Engineer: The target is toxin RelG, with this sequence: MSYTVHILPRAQRQLAKLPAEVYPRVREALRALAEEPRPVGCRKLVGREGWRLRVGQYRVIYEIDDEQRLVTILDIGHRREVYRNSL

The starting nanobody, numbered sequentially along its chain, is: QVQLVESGGGLVQTGGSLRLSCAASGRTDLVNHFGWFRQAPGKEREFVSSIDPDGGPTFYANSVKGRFTISRDNAKNTVYLQMNSLKAEDTAVYYCAATFAFGQPVTSTRHYAYWGQGTQVTVSS

A model of the two together, with the target as the first chain:
Amino acid sequence: MSYTVHILPRAQRQLAKLPAEVYPRVREALRALAEEPRPVGCRKLVGREGWRLRVGQYRVIYEIDDEQRLVTILDIGHRREVYRNSL
Amino acid sequence: QVQLVESGGGLVQTGGSLRLSCAASGRTDLVNHFGWFRQAPGKEREFVSSIDPDGGPTFYANSVKGRFTISRDNAKNTVYLQMNSLKAEDTAVYYCAATFAFGQPVTSTRHYAYWGQGTQVTVSS
């Protein structure tokens, strides 16, 4: 297995709150990070550590540790909420 | 969201056996990885065993290898810990935990999102 994917409790709670039609897509995107931690649609965050992955209207914030082959999922949120918090 | 309820704890003599159960209910699709942890009085909660979904790999702490076996019954949403050749050092409250993870076993308590209330196991000499 290429990378381990760990999901912090905050992000796990955010997964639980996803709409039923969105949850499977986000779950699969997280699983896919184990095989490729820098997939198409990811971007390195500006001004902080970590990466962002787009899944429809949602964003996944995560960190990559290549030495330990570990992906840590920090946050999952709607892009409108992330954008609103930036304003 | 996900509720975990342990059972099967109790008092047993050294060398004996117990089987713990952990029944999961609620949004069980939110988790795919289960673990057992234990906590003796005055000690930190420590990893015992974990199991991945769909009959994937099982993992054990060195202190229990060869004596404990984790398994799961997906039809019942239940995880088991078969404990054989019990020792006084196995006395603890045993907790079932669950999270969503892929890859290497999740051995840190910080990475488990859901926890049961625990079941006491007491091994007497």

Analyst: Every structure and binding outcome here is a prediction from a modeled interface, not a measurement.

Engineer: What does T99G in the binder's CDR3 do?

Analyst: T99 only grazes target I7 and Q12. The mutation is predicted to improve binding, and this design becomes the current lead. Glycine still grazes Q12, while binder H111 gains a backbone hydrogen bond to it. Removing the branched side chain may let the loop settle.

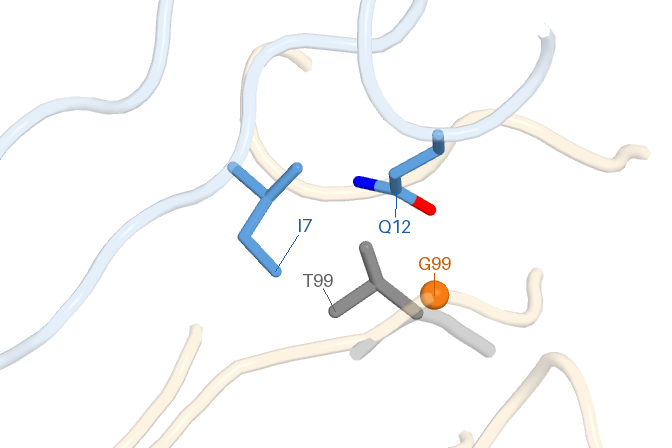
T99G beside target I7 and Q12, with the old side chain gray, the new one orange and target residues blue. Only one of the repeated predictions is pictured each time, with dashes for its possible hydrogen bonds; the text follows the consensus of the predictions, so the two can differ.

Engineer: And L30I in CDR1 with H111F in CDR3?

Analyst: Binder L30 rests against target A16 and Y23, and H111 against H6. The pair is superior by the score and is kept. I30 preserves its contacts, F111 adds target L8, and binder R27 hydrogen-bonds to the backbone of target A16. Extra nonpolar contact may help, but neither mutation can be credited alone.

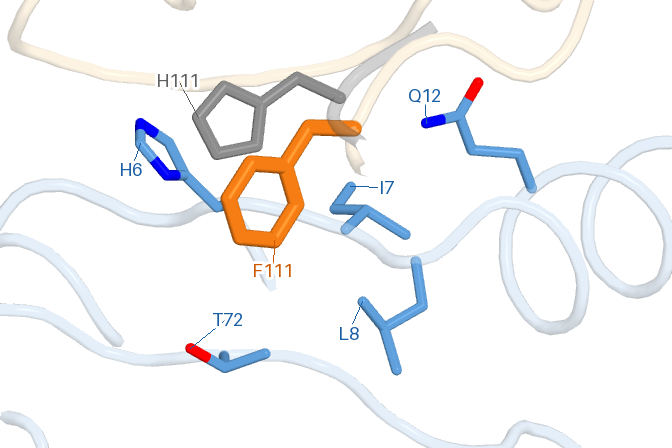
H111F with target H6, I7, L8, Q12 and T72.

Engineer: What about F100L in CDR3?

Analyst: F100 lies against target I7, Q12, L15 and R27. Leucine comes out far ahead in the prediction and joins the current lead. It gives up L15 and R27 but adds a backbone hydrogen bond to Q12, as binder A113 loses its own. Binder F111 now reaches target T72. The smaller side chain probably seats the loop better.

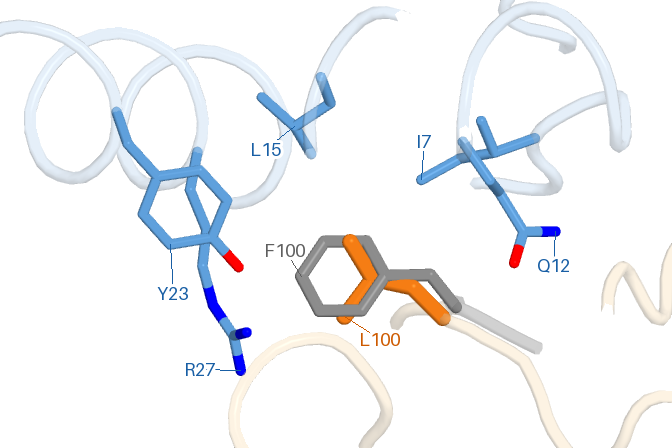
F100L among target I7, Q12, L15, Y23 and R27.

Engineer: Does F34Y in CDR1 matter?

Analyst: F34 has no consistent contact with the target. Predicted binding is essentially unchanged, so phenylalanine stays. Tyrosine makes no lasting contact either, leaving its hydroxyl without a target partner.

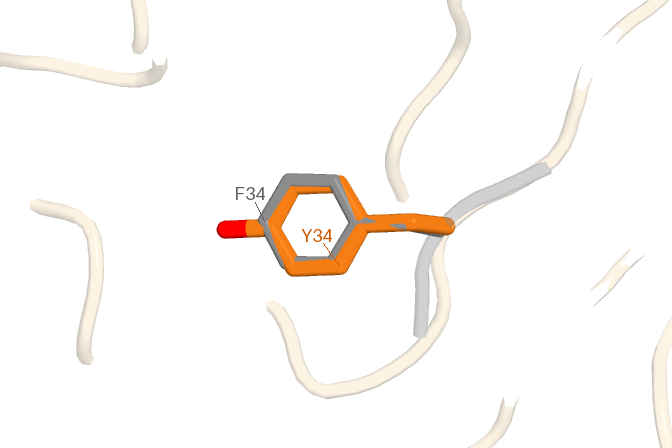
F34Y, with no target residue near enough to draw.

Engineer: How do A101V and V106P fare in CDR3?

Analyst: A101 brushes target V5 and H6, and V106 brushes H6. The design is about level by the score and is not kept. P106 sits more firmly on H6, and binder Q104 gains a backbone hydrogen bond to it, without evident benefit.

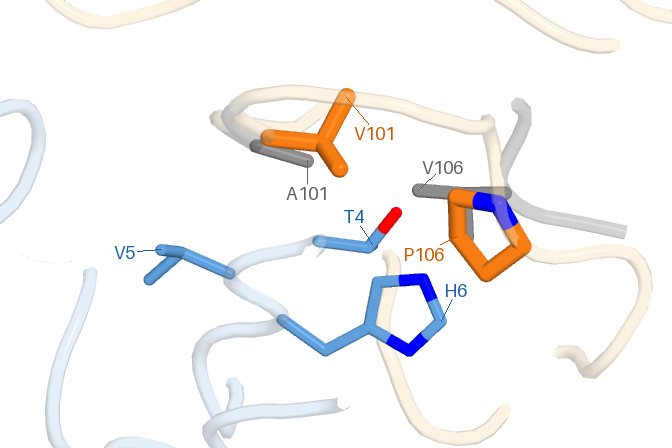
A101V and V106P beside target T4, V5 and H6.

Engineer: Suppose the binder takes R27L, L100I, A101I and F111Y together?

Analyst: Binder R27 bonds to the backbone of target A16, L100 contacts I7 and Q12, A101 brushes V5 and H6, and F111 covers H6, I7, L8 and T72. The design falls far behind in the prediction and is dropped. L27 and I101 make no steady contact, I100 trades I7 for L15, and Y111 packs only against H6. Backbone hydrogen bonds from binder D29 to target R27 and binder Q104 to target T4 also disappear. These scattered losses probably outweigh a few new contacts, with no single culprit identifiable.

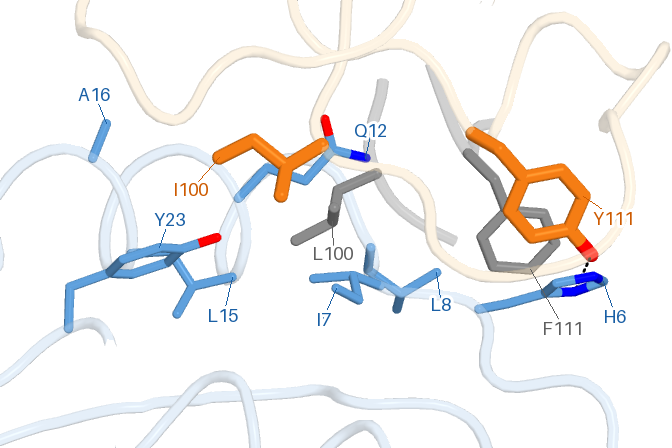
F111Y and L100I with target H6, I7, L8, Q12, L15, A16 and Y23.

Engineer: What happens with N32D in CDR1 and F102L in CDR3?

Analyst: N32 grazes target R27. F102 pairs backbone to backbone with target V5 and lies against V5, L30 and R31. Predicted binding is greatly reduced, so both are discarded. D32 forms a salt bridge with target R27, but L102 loses the V5 pairing, and the D29 and Q104 backbone bonds go too. The salt bridge apparently cannot make up for that lost anchoring.

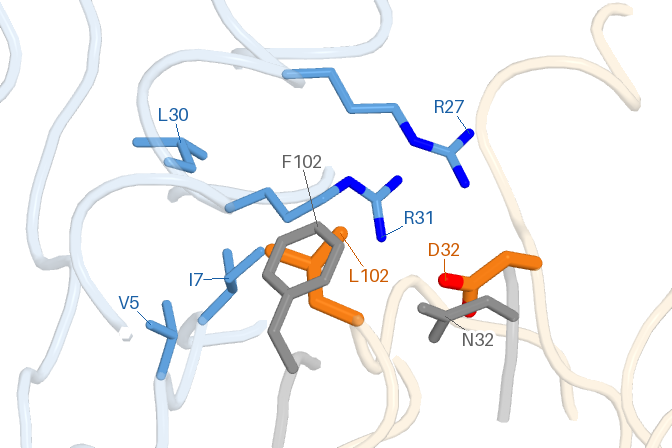
F102L and N32D near target V5, I7, R27, L30 and R31.

Engineer: And R110E with F111E in CDR3?

Analyst: R110 skims target L8 and P9, while F111 covers H6, I7, L8 and T72. This design is far inferior by the score and is set aside. No reliable binding arrangement emerges, so its contacts are unknown. Putting charge against a partly nonpolar patch may be costly.

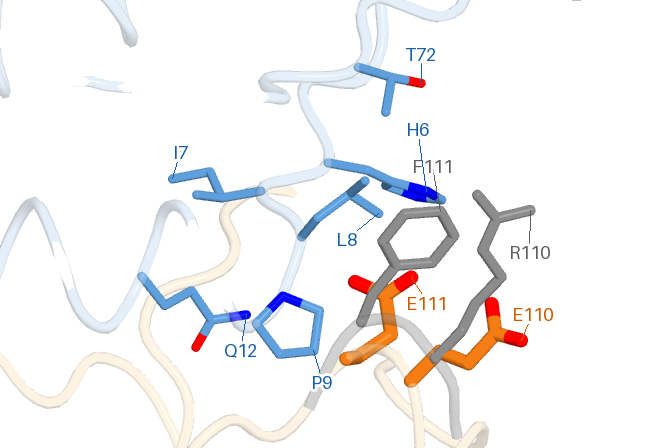
F111E and R110E with target H6, I7, L8, P9, Q12 and T72.

Engineer: What of G99D and A113R, also in CDR3?

Analyst: G99 grazes target Q12, and A113 nestles against P9 and Q12. They are predicted to impair binding severely and are not kept. The placement is too uncertain to read contacts, though larger, charged side chains could crowd this helix.

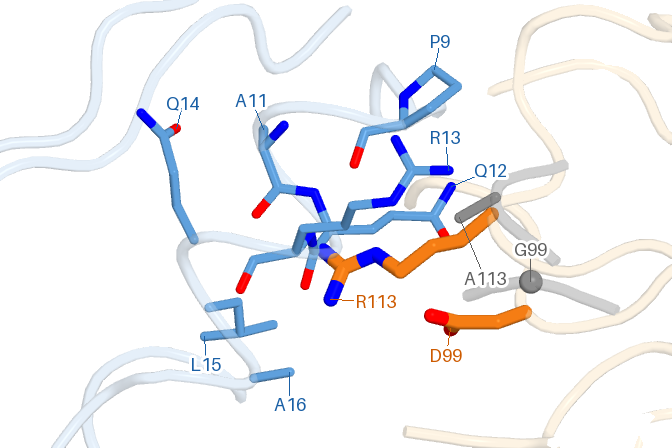
A113R and G99D laid onto the earlier design's pose, near target P9, Q12, R13 and their neighbors.

Engineer: How does A101G do on its own?

Analyst: A101 only brushes target V5 and H6. Glycine comes out far behind in the prediction, so alanine stays. Binder N32 and F102 gain contacts with target R27, but L100 leaves I7, and the D29 and Q104 backbone bonds vanish. Since valine was tolerated alongside V106P, a side chain here may steady the loop where glycine leaves it too flexible.

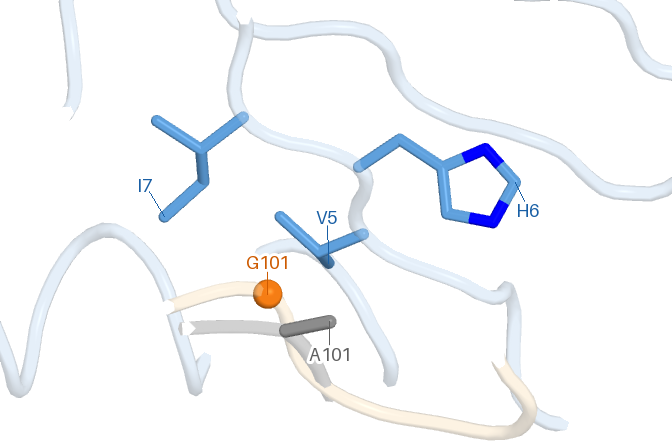
A101G beside target V5, H6 and I7.

Engineer: And Y114K at the end of CDR3?

Analyst: Y114 lightly touches target R13 and A16. Predicted binding is sharply reduced, and lysine is rejected. The complex has no dependable pose, and those faint contacts don't explain the drop. Lysine might repel R13, or the ring might support the loop.

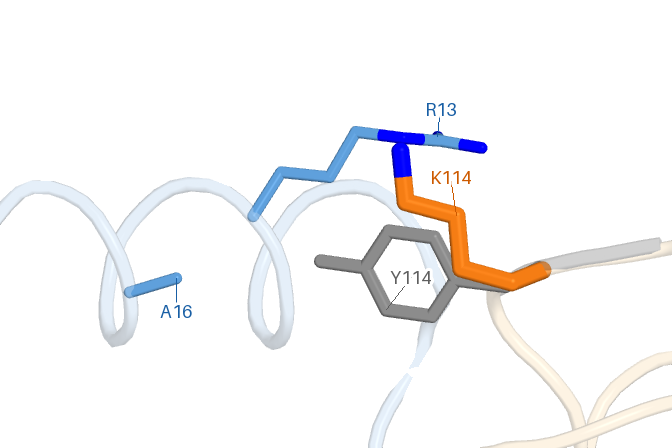
Y114K laid onto the earlier design's pose, beside target R13 and A16.

Engineer: What if the binder gets I30F, F102W, G103R and R110K?

Analyst: Binder I30 rests on target A16 and Y23, and F102 on V5, L30 and R31. G103 skims T4, and R110 skims L8 and P9. The combination is inferior by the score and is not adopted. F30 and K110 preserve their contacts, W102 adds target R27, and R103 spreads over S2, Y3 and T4. However, binder R27 loses its bond to A16. The added bulk may disturb the fit, though the cause isn't isolated.

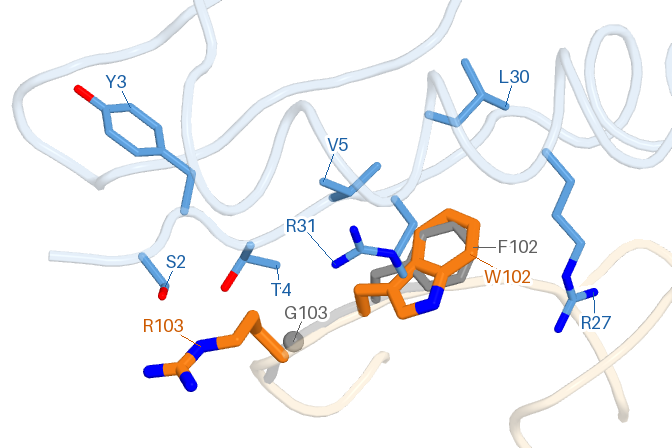
F102W and G103R with target S2, Y3, T4, V5, R27, L30 and R31.

Engineer: What does F111V do?

Analyst: F111 covers target H6, I7, L8 and T72, with a backbone hydrogen bond to Q12. Predicted binding hardly moves, and the current lead stands. Valine retains only the H6 packing and the Q12 bond, suggesting that the ring's wider reach is dispensable.

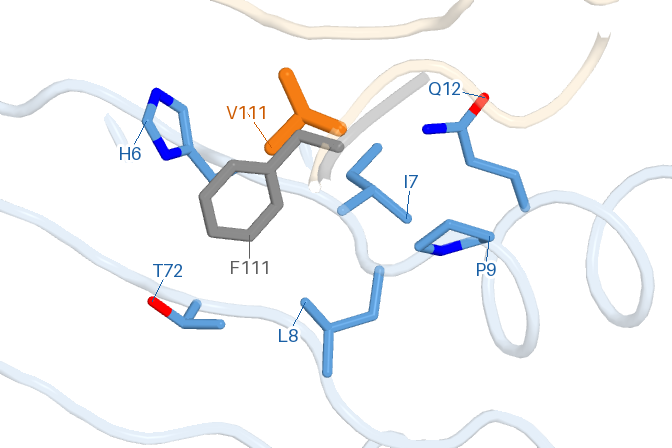
F111V with target H6, I7, L8, P9, Q12 and T72.

Engineer: And A113L?

Analyst: A113 sits against target P9 and Q12. Leucine is predicted to impair binding, so alanine remains. L113 adds target R13, but binder F111 leaves T72. As valine did without T72, a likelier cause is bulk nudging the loop out of place.

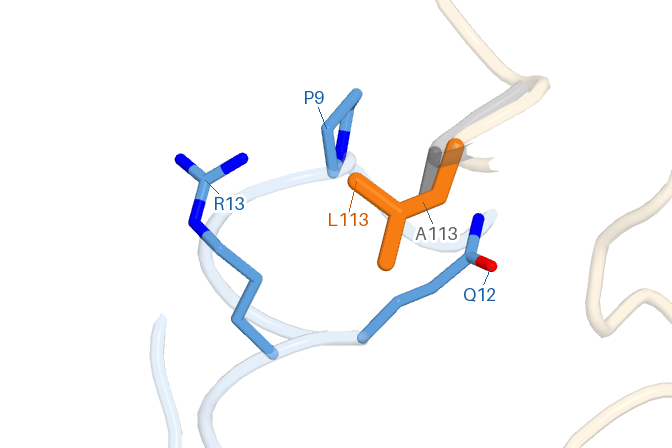
A113L against target P9, Q12 and R13.

Engineer: How about H33N in CDR1 and P53W in CDR2, combined with A101V and V106P?

Analyst: H33 and P53 have no steady target contact, A101 brushes target V5 and H6, and V106 brushes H6. This design comes out ahead in the prediction and becomes the current lead. P106 presses on H6, and binder Q104 gains a backbone bond to H6 while losing its packing on T4. N33 and W53 still make no steady contact. Because the CDR3 pair alone was neutral, one or both of these probably contribute indirectly, but the contacts don't show how.

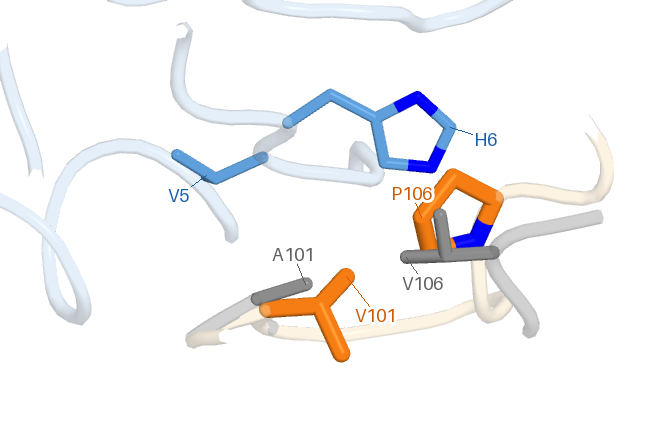
A101V and V106P beside target V5 and H6.

Engineer: And F111Y by itself?

Analyst: F111 still covers target H6, I7, L8 and T72. The two designs are roughly tied by the score, so phenylalanine stays. Tyrosine keeps H6, L8 and the Q12 backbone bond, which seems sufficient.

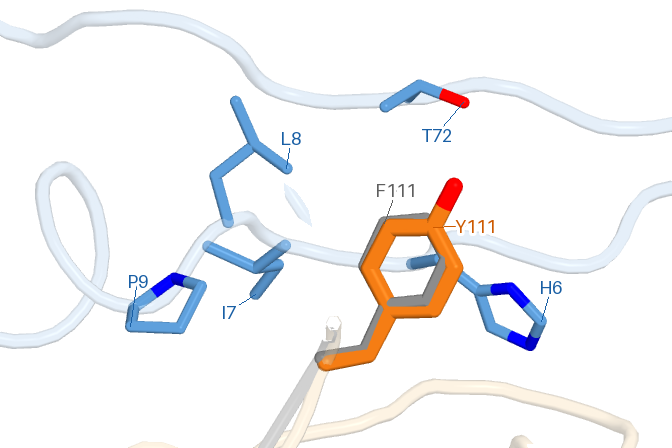
F111Y with target H6, I7, L8, P9 and T72.

Engineer: Which design is best overall?

Analyst: The one carrying L30I, H33N, P53W, T99G, F100L, A101V, V106P and H111F. It is far superior to the start by the score, with a confidently modeled interface. Its sequence is: QVQLVESGGGLVQTGGSLRLSCAASGRTDIVNNFGWFRQAPGKEREFVSSIDWDGGPTFYANSVKGRFTISRDNAKNTVYLQMNSLKAEDTAVYYCAAGLVFGQPPTSTRFYAYWGQGTQVTVSS

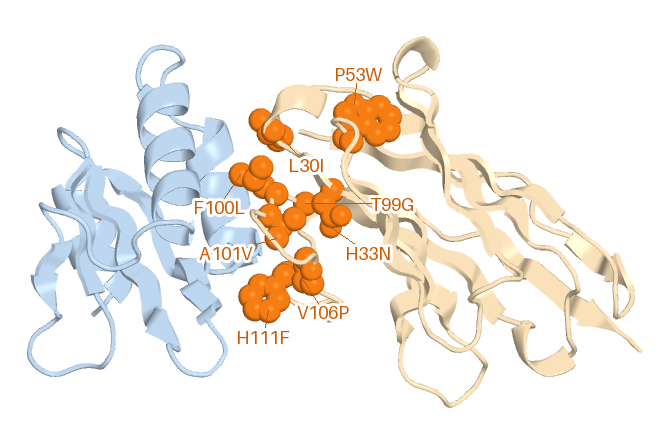
The final complex, with the target pale blue, the binder pale orange and side chains that differ from the start as orange spheres.

Engineer: So what does RelG want from a binder?

Analyst: The predictions favor a CDR3 held by backbone hydrogen bonds: F102 to target V5, Q104 to T4 and H6, and L100 and F111 to Q12. They prefer leucine over phenylalanine at binder position 100, against target I7, and retain phenylalanine at 102, against target V5, L30 and R31. Position 111 accepts phenylalanine, tyrosine or valine over target H6, while small residues suit 99 and 113. In CDR1, the favored design packs I30 against target A16 and Y23, with binder R27 bonding to A16 and binder D29 to target R27.

The predictions disfavor glycine at 101, leucine at 113, lysine at 114 and the charged pairs at 110/111 and 99/113. Extra contacts, even a salt bridge, don't appear to pay when the backbone anchors are lost.